Mutations in a minibinder directed at a MarR family transcriptional regulator

The binder covers a mostly helical surface of a DNA-binding MarR family regulator from Intrasporangiaceae, where arginines and threonines lie among nonpolar side chains and short stretches of loop. Computation supplies all the structures described here and every judgment of whether binding rises, falls or holds; nothing is measured.

Target sequence: MSPRAARTLAGAGTDVAPGTAELAASLRSEVHALAARLREPARAGGITPTRLSALAALAGAPEGLRAGDLAGRMGVTAPTTTRLVDVLVEEGWVRRDRDPDDARATRLTLTRHGHDTLEAVRHESATRLATDLERLGPEDREILARAVPLLHALLAD

Starting binder, 94 residues: SFASLSPEELEELREKMRRALERFFERKGGSRTIENNRELLDAGEVLEEAGVSEQDAFRILDRLAGDDEDDFAGISFDDLLYVMFGDADADALQ

Modelled complex:
Amino acid sequence: MSPRAARTLAGAGTDVAPGTAELAASLRSEVHALAARLREPARAGGITPTRLSALAALAGAPEGLRAGDLAGRMGVTAPTTTRLVDVLVEEGWVRRDRDPDDARATRLTLTRHGHDTLEAVRHESATRLATDLERLGPEDREILARAVPLLHALLAD
Amino acid sequence: SFASLSPEELEELREKMRRALERFFERKGGSRTIENNRELLDAGEVLEEAGVSEQDAFRILDRLAGDDEDDFAGISFDDLLYVMFGDADADALQ
């Protein structure tokens, strides 16, 4: 089957109704806007989404992570992880320690400042969202409550 | 991946990336140069928002910046536009 024939067959079997396509576009737009809003406290503190993800991963590993393990958890390249760690160390949020199991290896841990920064951002984000939700009526909050498991299902593999 | 896009889809993506980078440099405030790892990482996240996978966005920027963990030579905005959206093959910088 030629590439052109395969492309034609895929197009001929369009799976998305116009109303579903419009919902997907609207939902994508609102999800992006909400995510940006939730990250505002972090950005005010100098923490972009990638930096925030790294802090969260390290918070989940109190004994520390090697750079390769951090890269794997974040799904980013090794060079990006190296540059990111350098930035986090410069900000005072992360430190490098010798790995107790291998003196040639480095473990990455949150500093007290890194941990406190992460917790402040998490608290502020949750507070802002809760306040926004309280501006909705009870029926609208219930609609959102029912939507949460649907969003989980969409994100499942 | 870029390899799975039609020519029309690729051109649309290039335009989205160009606009995203223009906005990034406008927000940065005057300098049209990526001068440090923080700005490089920020540029990568802007490209991700434009529709490039996070891995591809940072792979492109890591190629342009090189692999030097201790040093970073600034990348001009014009160089980024030329490499990403000009006639030159992005792989020519390897």
């Amino acid at each position: 089957m030629s590439p052109r024939a395969a492309r034609t067959l895929a197009g001929a079997g369009t799976d998305v109704a116009p109303g579903t396509a419009e919902l997907a576009a609207s939902l994508r737009s609102e999800v992006h806007a909400l995510a940006a809003r939730l990250r505002e406290p972090a950005r005010a503190g100098g923490i972009t989404p990638t930096r925030l993800s790294a802090l969260a991963a390290l918070a989940g590993a109190p004994e520390g992570l090697r750079a390769g393990d951090l890269a794997g958890r974040m799904g980013v390249t090794a060079p990006t992880t190296t540059r990111l760690v350098d930035v986090l160390v410069e900000e005072g949020w992360v430190r490098r320690d010798r790995d107790p199991d291998d003196a040639r290896a480095t473990r990455l841990t949150l500093t007290r400042h890194g941990h406190d920064t992460l917790e402040a951002v998490r608290h502020e984000s949750a507070t802002r969202l809760a306040t926004d939700l309280e501006r909705l009526g009870p029926e609208d909050r219930e609609i959102l409550a029912r939507a949460v498991p649907l969003l989980h299902a969409l994100l499942a593999d | 991946s870029f390899a799975s896009l039609s020519p029309e889809e690729l051109e649309e993506l290039r335009e989205k990336m160009r606009r995203a980078l223009e906005r990034f440099f406008e927000r940065k405030g005057g300098s049209r140069t990526i001068e440090n790892n923080r700005e490089l990482l920020d540029a990568g996240e802007v490209l991700e928002e434009a529709g490039v996978s996070e891995q591809d966005a940072f792979r492109i920027l890591d190629r342009l910046a090189g692999d030097d963990e201790d040093d970073f030579a600034g990348i001009s905005f014009d160089d980024l536009l030329y490499v990403m959206f000009g006639d030159a093959d992005a792989d020519a910088l390897q």

In the starting model, the binder's second helix runs from Asn37, beside target Arg83, past Leu41, against target Leu84 and Val87, to Glu45 and Glu49, near target Thr50 and Arg43. Its third helix faces target Val76, Thr77 and Thr80. Each mutant is made from, and compared with, the working design, meaning the best design up to that point. All mutations are in the binder.

E49L, compared with the starting design, produces looser predicted binding. Binder Glu49, in the second helix, forms a salt bridge with target Arg43, and leucine has no charge with which to keep it. The mutant cannot be placed reliably on the target, so its own contacts are unknown, but the missing charge pair is a plausible cause. Glu49 stays.

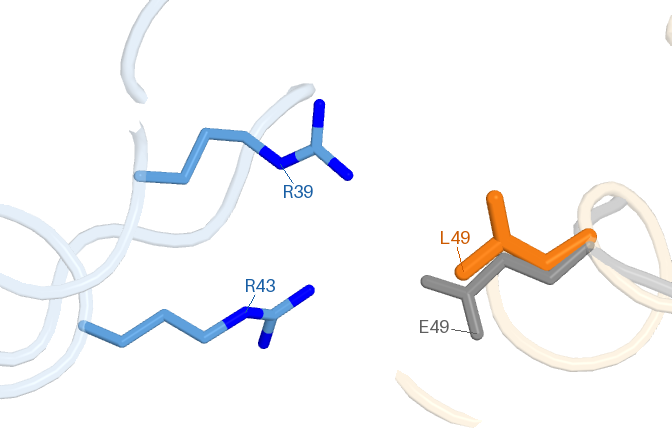
E49L overlaid on the earlier design's pose near target Arg39 and Arg43, with the old side chain gray, the new one orange and target residues blue. Each close-up shows one of several predicted models, with close polar atoms joined by dashes; some don't hold up in repeat predictions, and the text doesn't count them.

After F58H and A65D, the binder shows a computed loss in affinity. In the third helix, binder Phe58 rests against target Thr80, while binder Ala65 only grazes target Arg83. Histidine makes the first site more polar, and aspartate adds charge to the second. The resulting pose is uncertain and the two effects cannot be separated. Neither mutation is kept.

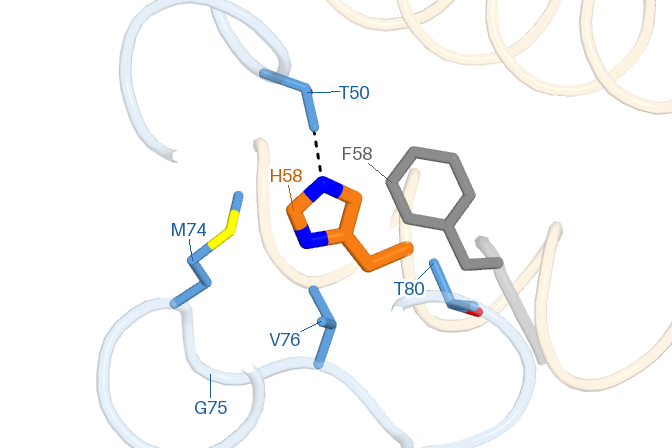
F58H with target Thr50, Val76 and Thr80.

For E45K with E54K, the prediction is reduced binding. Binder Glu45 hydrogen-bonds to target Thr48 and to both the side chain and backbone of Thr50. Binder Glu54, in the third helix, also bonds to Thr50 and touches target Val76. Lysine cannot accept these hydrogen bonds, and it brings positive charge toward target Arg51. Either reversal could be responsible, and no dependable pose emerges to decide between them. The pair is dropped.

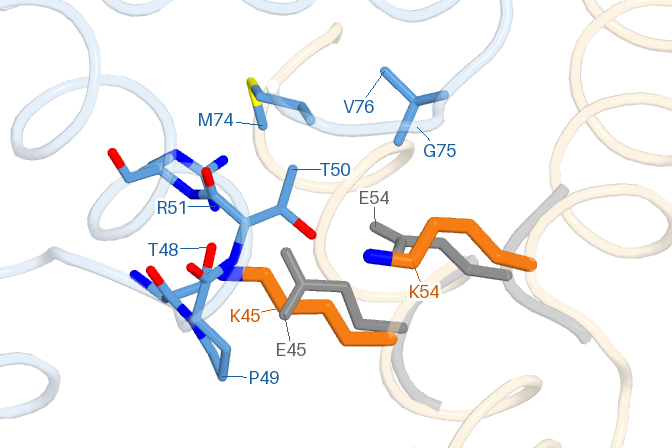
E45K and E54K overlaid on the earlier design's pose, with target Thr48, Thr50, Arg51 and Val76.

If N37E and E54D are tested together, they should come out behind the working design. Binder Asn37 lies against target Arg83 and hydrogen-bonds to it. Glutamate might seem a natural partner for arginine, but it is longer than asparagine and would also sit near target Asp86. Aspartate at binder position 54 shortens the reach toward target Thr50. With the mutant's placement unresolved, these remain possibilities, and the starting design stands.

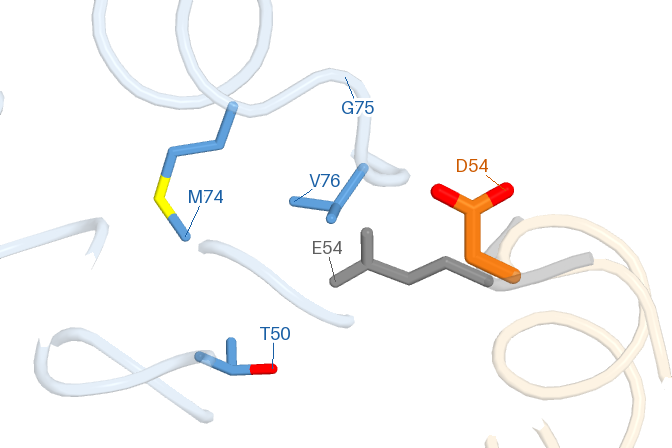
E54D overlaid on the earlier design's pose, with target Thr50, Met74 and Val76.

N37D with E69N produces looser binding in the model. Aspartate keeps the shape of binder Asn37 beside target Arg83 but trades its amide for a charge. Binder Glu69, in a loop, has only marginal contact with target Asp86, and asparagine removes a like charge there. Both changes look reasonable electrostatically, and the old contacts do not explain the loss. No trustworthy pose is obtained, and both are discarded.

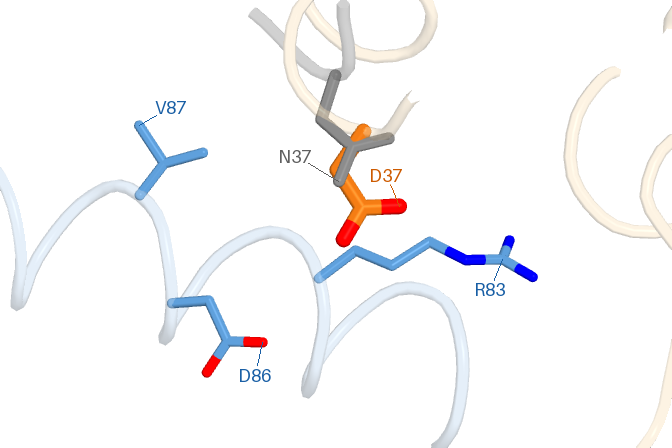
N37D with target Arg83, Asp86 and Val87.

After E54I and L80V, the binder shows a predicted gain in affinity. Binder Glu54 had a hydrogen bond to target Thr50 and a contact with Val76, whereas Ile54 merely brushes Thr50. Binder position 80, in the fourth helix, makes no consistent target contact as either leucine or valine. New contacts therefore do not account for the gain. Removing a carboxylate from a partly nonpolar site may help, as may a change within the binder's fold, but neither mutation is isolated. Both enter the working design.

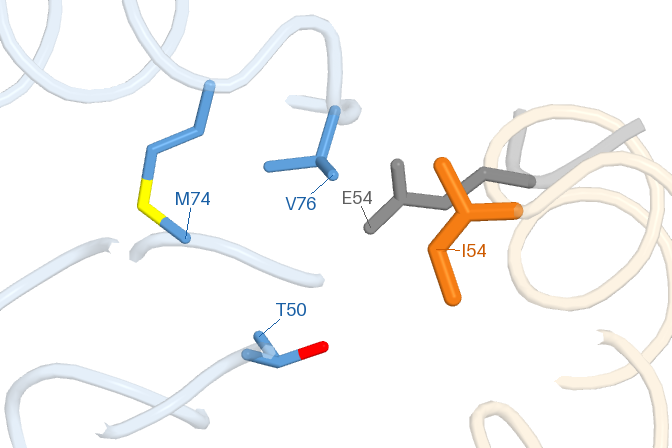
E54I with target Thr50, Met74 and Val76.

For L40M with E45A, the prediction is sharply reduced binding. Binder Leu40, in the second helix, leans on target Arg83, and methionine offers a more flexible nonpolar replacement. Alanine at binder position 45 removes the side chain that hydrogen-bonds to target Thr48 and Thr50. That is the more obvious suspect, although the pairing and an unreliable pose leave it unproven. The working design is unchanged.

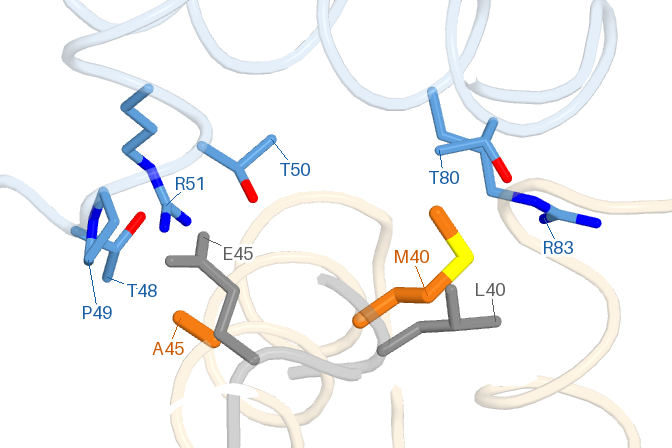
E45A and L40M overlaid on the earlier design's pose, with target Thr48, Thr50, Thr80 and Arg83.

E45S, tested alone, is expected to come out behind the working design. Binder Ser45 still hydrogen-bonds to target Thr50 and now touches Pro49, but the bonds to Thr48 and the Thr50 backbone are gone. Elsewhere, binder Phe58 picks up contact with target Thr50, and binder Arg38 loses contact with target Val87. A short hydroxyl apparently replaces only part of what the longer carboxylate does, so Glu45 is retained.

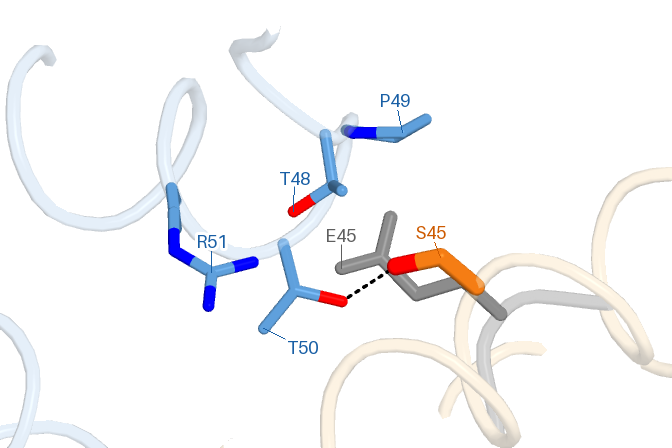
E45S with target Thr48, Pro49, Thr50 and Arg51.

Q55W with A65K, compared with the working design, produces much looser predicted binding. Binder Gln55, in the third helix, lies against target Gly75 and hydrogen-bonds to its backbone. Tryptophan may be too bulky for so close an approach to the loop, and lysine at binder position 65 puts a positive charge near target Arg83. The model settles on no clear arrangement, so either could matter. Neither is carried forward.

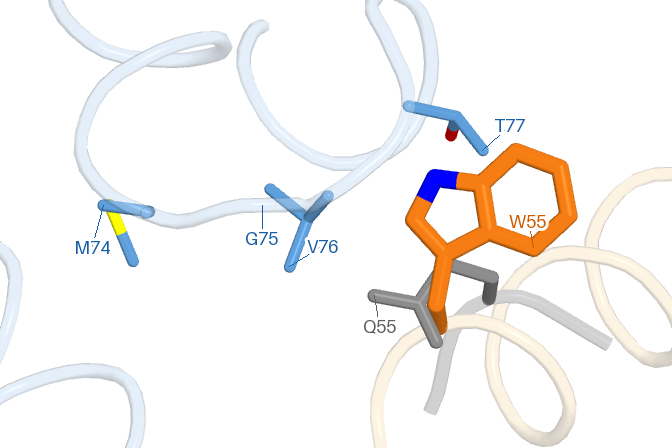
Q55W with target Met74, Gly75, Val76 and Thr77.

After E45H, the binder shows a large computed loss in affinity. Histidine can form hydrogen bonds, but its rigid ring lacks the charge and geometry with which binder Glu45 engages target Thr48 and Thr50. The new contacts cannot be established. Together with the serine mutant, this suggests that the site needs more than a generically polar residue, and glutamate stays.

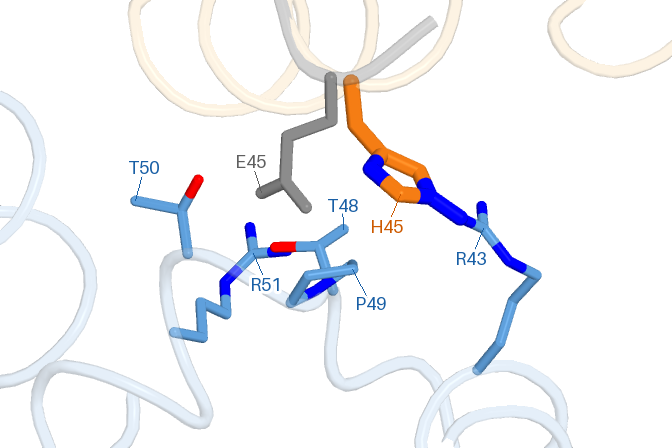
E45H with target Thr48, Pro49, Thr50 and Arg51.

For F58L with F72Y, the prediction is reduced binding. Leucine replaces the ring of binder Phe58, which meets target Thr80, with a branched side chain. Tyrosine adds a hydroxyl to binder Phe72, a loop residue at the fringe of target Arg83. Both are conservative changes, and without a credible pose the contacts give no explanation. The pair is set aside.

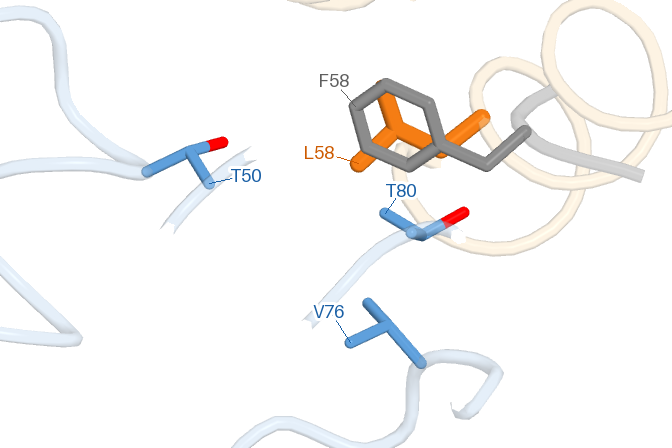
F58L with target Thr50, Val76 and Thr80.

If N37D and F58L are tested together, they should come out far behind the working design. They alter the binder's hydrogen bond to target Arg83 and its contact with target Thr80 at once, and the mutant's position on the target is again doubtful. Each has now appeared in another unfavorable pair, which casts suspicion on both without isolating either. Neither is adopted.

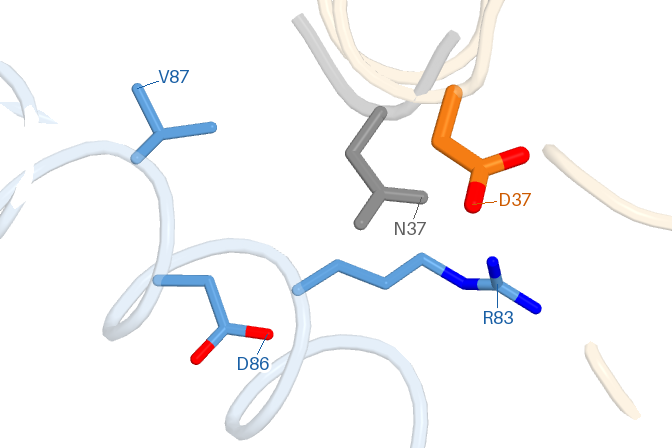
N37D overlaid on the earlier design's pose, with target Arg83, Asp86 and Val87.

L41I with E48V produces much tighter predicted binding. Binder Leu41 sat against target Leu84 and Val87, while Ile41 sits against Arg83 and Leu84. Farther along the second helix, binder Glu48 had no lasting target contact, but Val48 meets target Pro49, a good nonpolar match. Binder Glu49 also reaches that proline, and binder Glu45 gains a salt bridge and a backbone hydrogen bond with target Arg51, although binder Asp62 loses its salt bridge to target Arg83. The helix seems to seat more snugly around target Pro49 and Arg51. The credit belongs to the pair, and both join the working design.

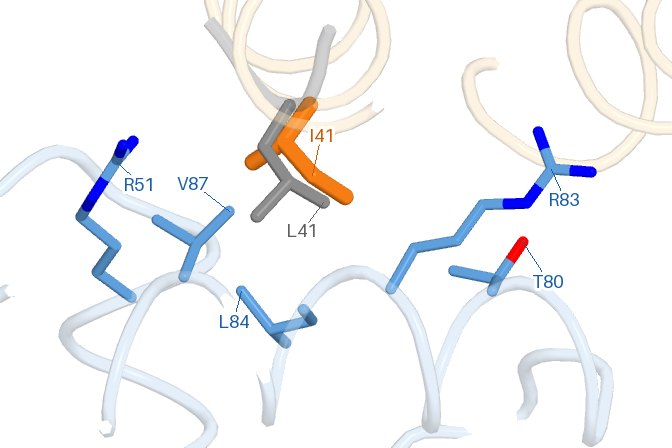
L41I with target Arg83, Leu84 and Val87.

After F58A, the binder shows a modelled gain in affinity. In the working design, binder Phe58 contacts target Thr50 and Thr80. Ala58 instead touches Val76 and Thr80 and hydrogen-bonds to Thr80 through its own backbone, while binder Asp62 comes against target Thr77. A very small side chain probably lets the third helix draw closer, something the larger histidine and leucine of earlier pairs may not have allowed. F58A is kept.

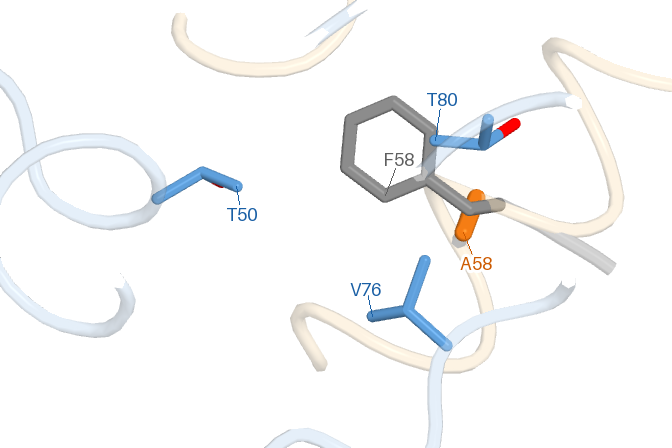
F58A with target Thr50, Val76 and Thr80.

For E69H, the prediction is essentially unchanged binding. Binder Glu69 lies near the like charge of target Asp86. His69 hydrogen-bonds to that aspartate, rests against target Arg83 and bonds to it through the binder backbone. These attractive contacts bring no clear benefit, perhaps because ordering an exposed loop offsets them. The working design keeps Glu69.

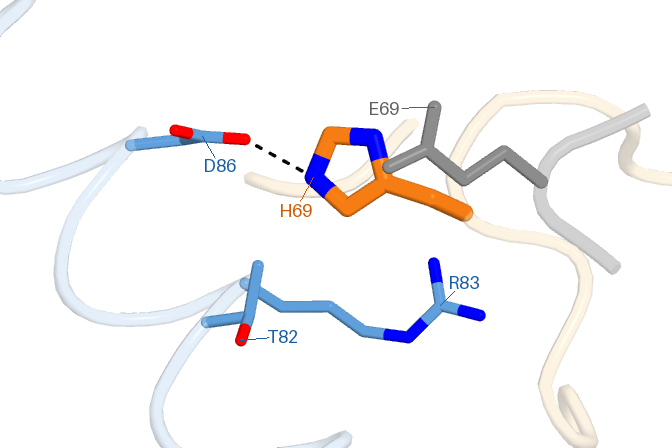
E69H with target Thr82, Arg83 and Asp86.

The best design overall carries L41I, E48V, E54I, F58A and L80V. It is predicted to bind far better than the starting design, and its interface is modelled with confidence.

Final sequence: SFASLSPEELEELREKMRRALERFFERKGGSRTIENNRELIDAGEVLVEAGVSIQDAARILDRLAGDDEDDFAGISFDDVLYVMFGDADADALQ

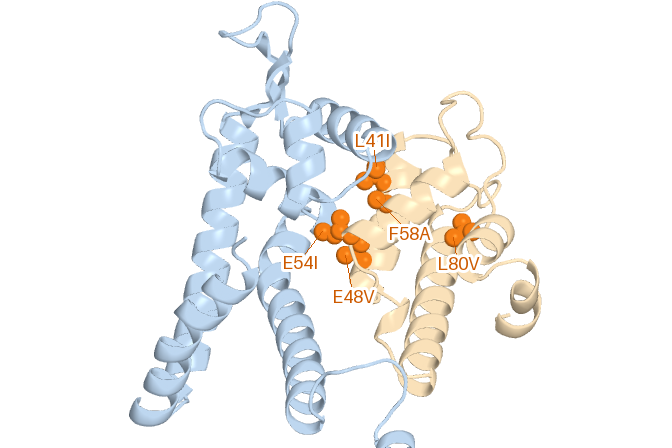
The whole final complex, with the target pale blue, the binder pale orange and side chains that differ from the start as orange spheres.

The predictions favor a binder whose second helix presents acidic side chains to this target's arginines and threonines. Binder Glu45 has the strongest support, engaging target Thr48, Thr50 and Arg51, and binder Glu49 is favored opposite target Arg43. Binder Asp42 with target Arg51, and binder Arg38 with target Glu90 and Glu91, form further salt bridges whose importance is untested. Branched nonpolar residues are favored among these charges: binder Ile41 against target Arg83, Leu84 and Val87 in the final model, and binder Val48 against target Pro49.

In the binder's third helix, the predictions favor alanine at position 58, close to target Val76 and Thr80, and accommodate Ile54 beside target Thr50. Binder Gln55 hydrogen-bonds to the target loop backbone, and binder Asp62 to target Thr77 and Thr80. Around target Arg83, the favored design retains binder Asn37, Leu40 and Phe72. The models argue most directly against replacing binder Glu45 or Glu49 and against an aromatic ring at position 58. On the weaker evidence of paired mutations, they also discourage acids at binder position 37, a bulky ring at 55 and either charge at 65.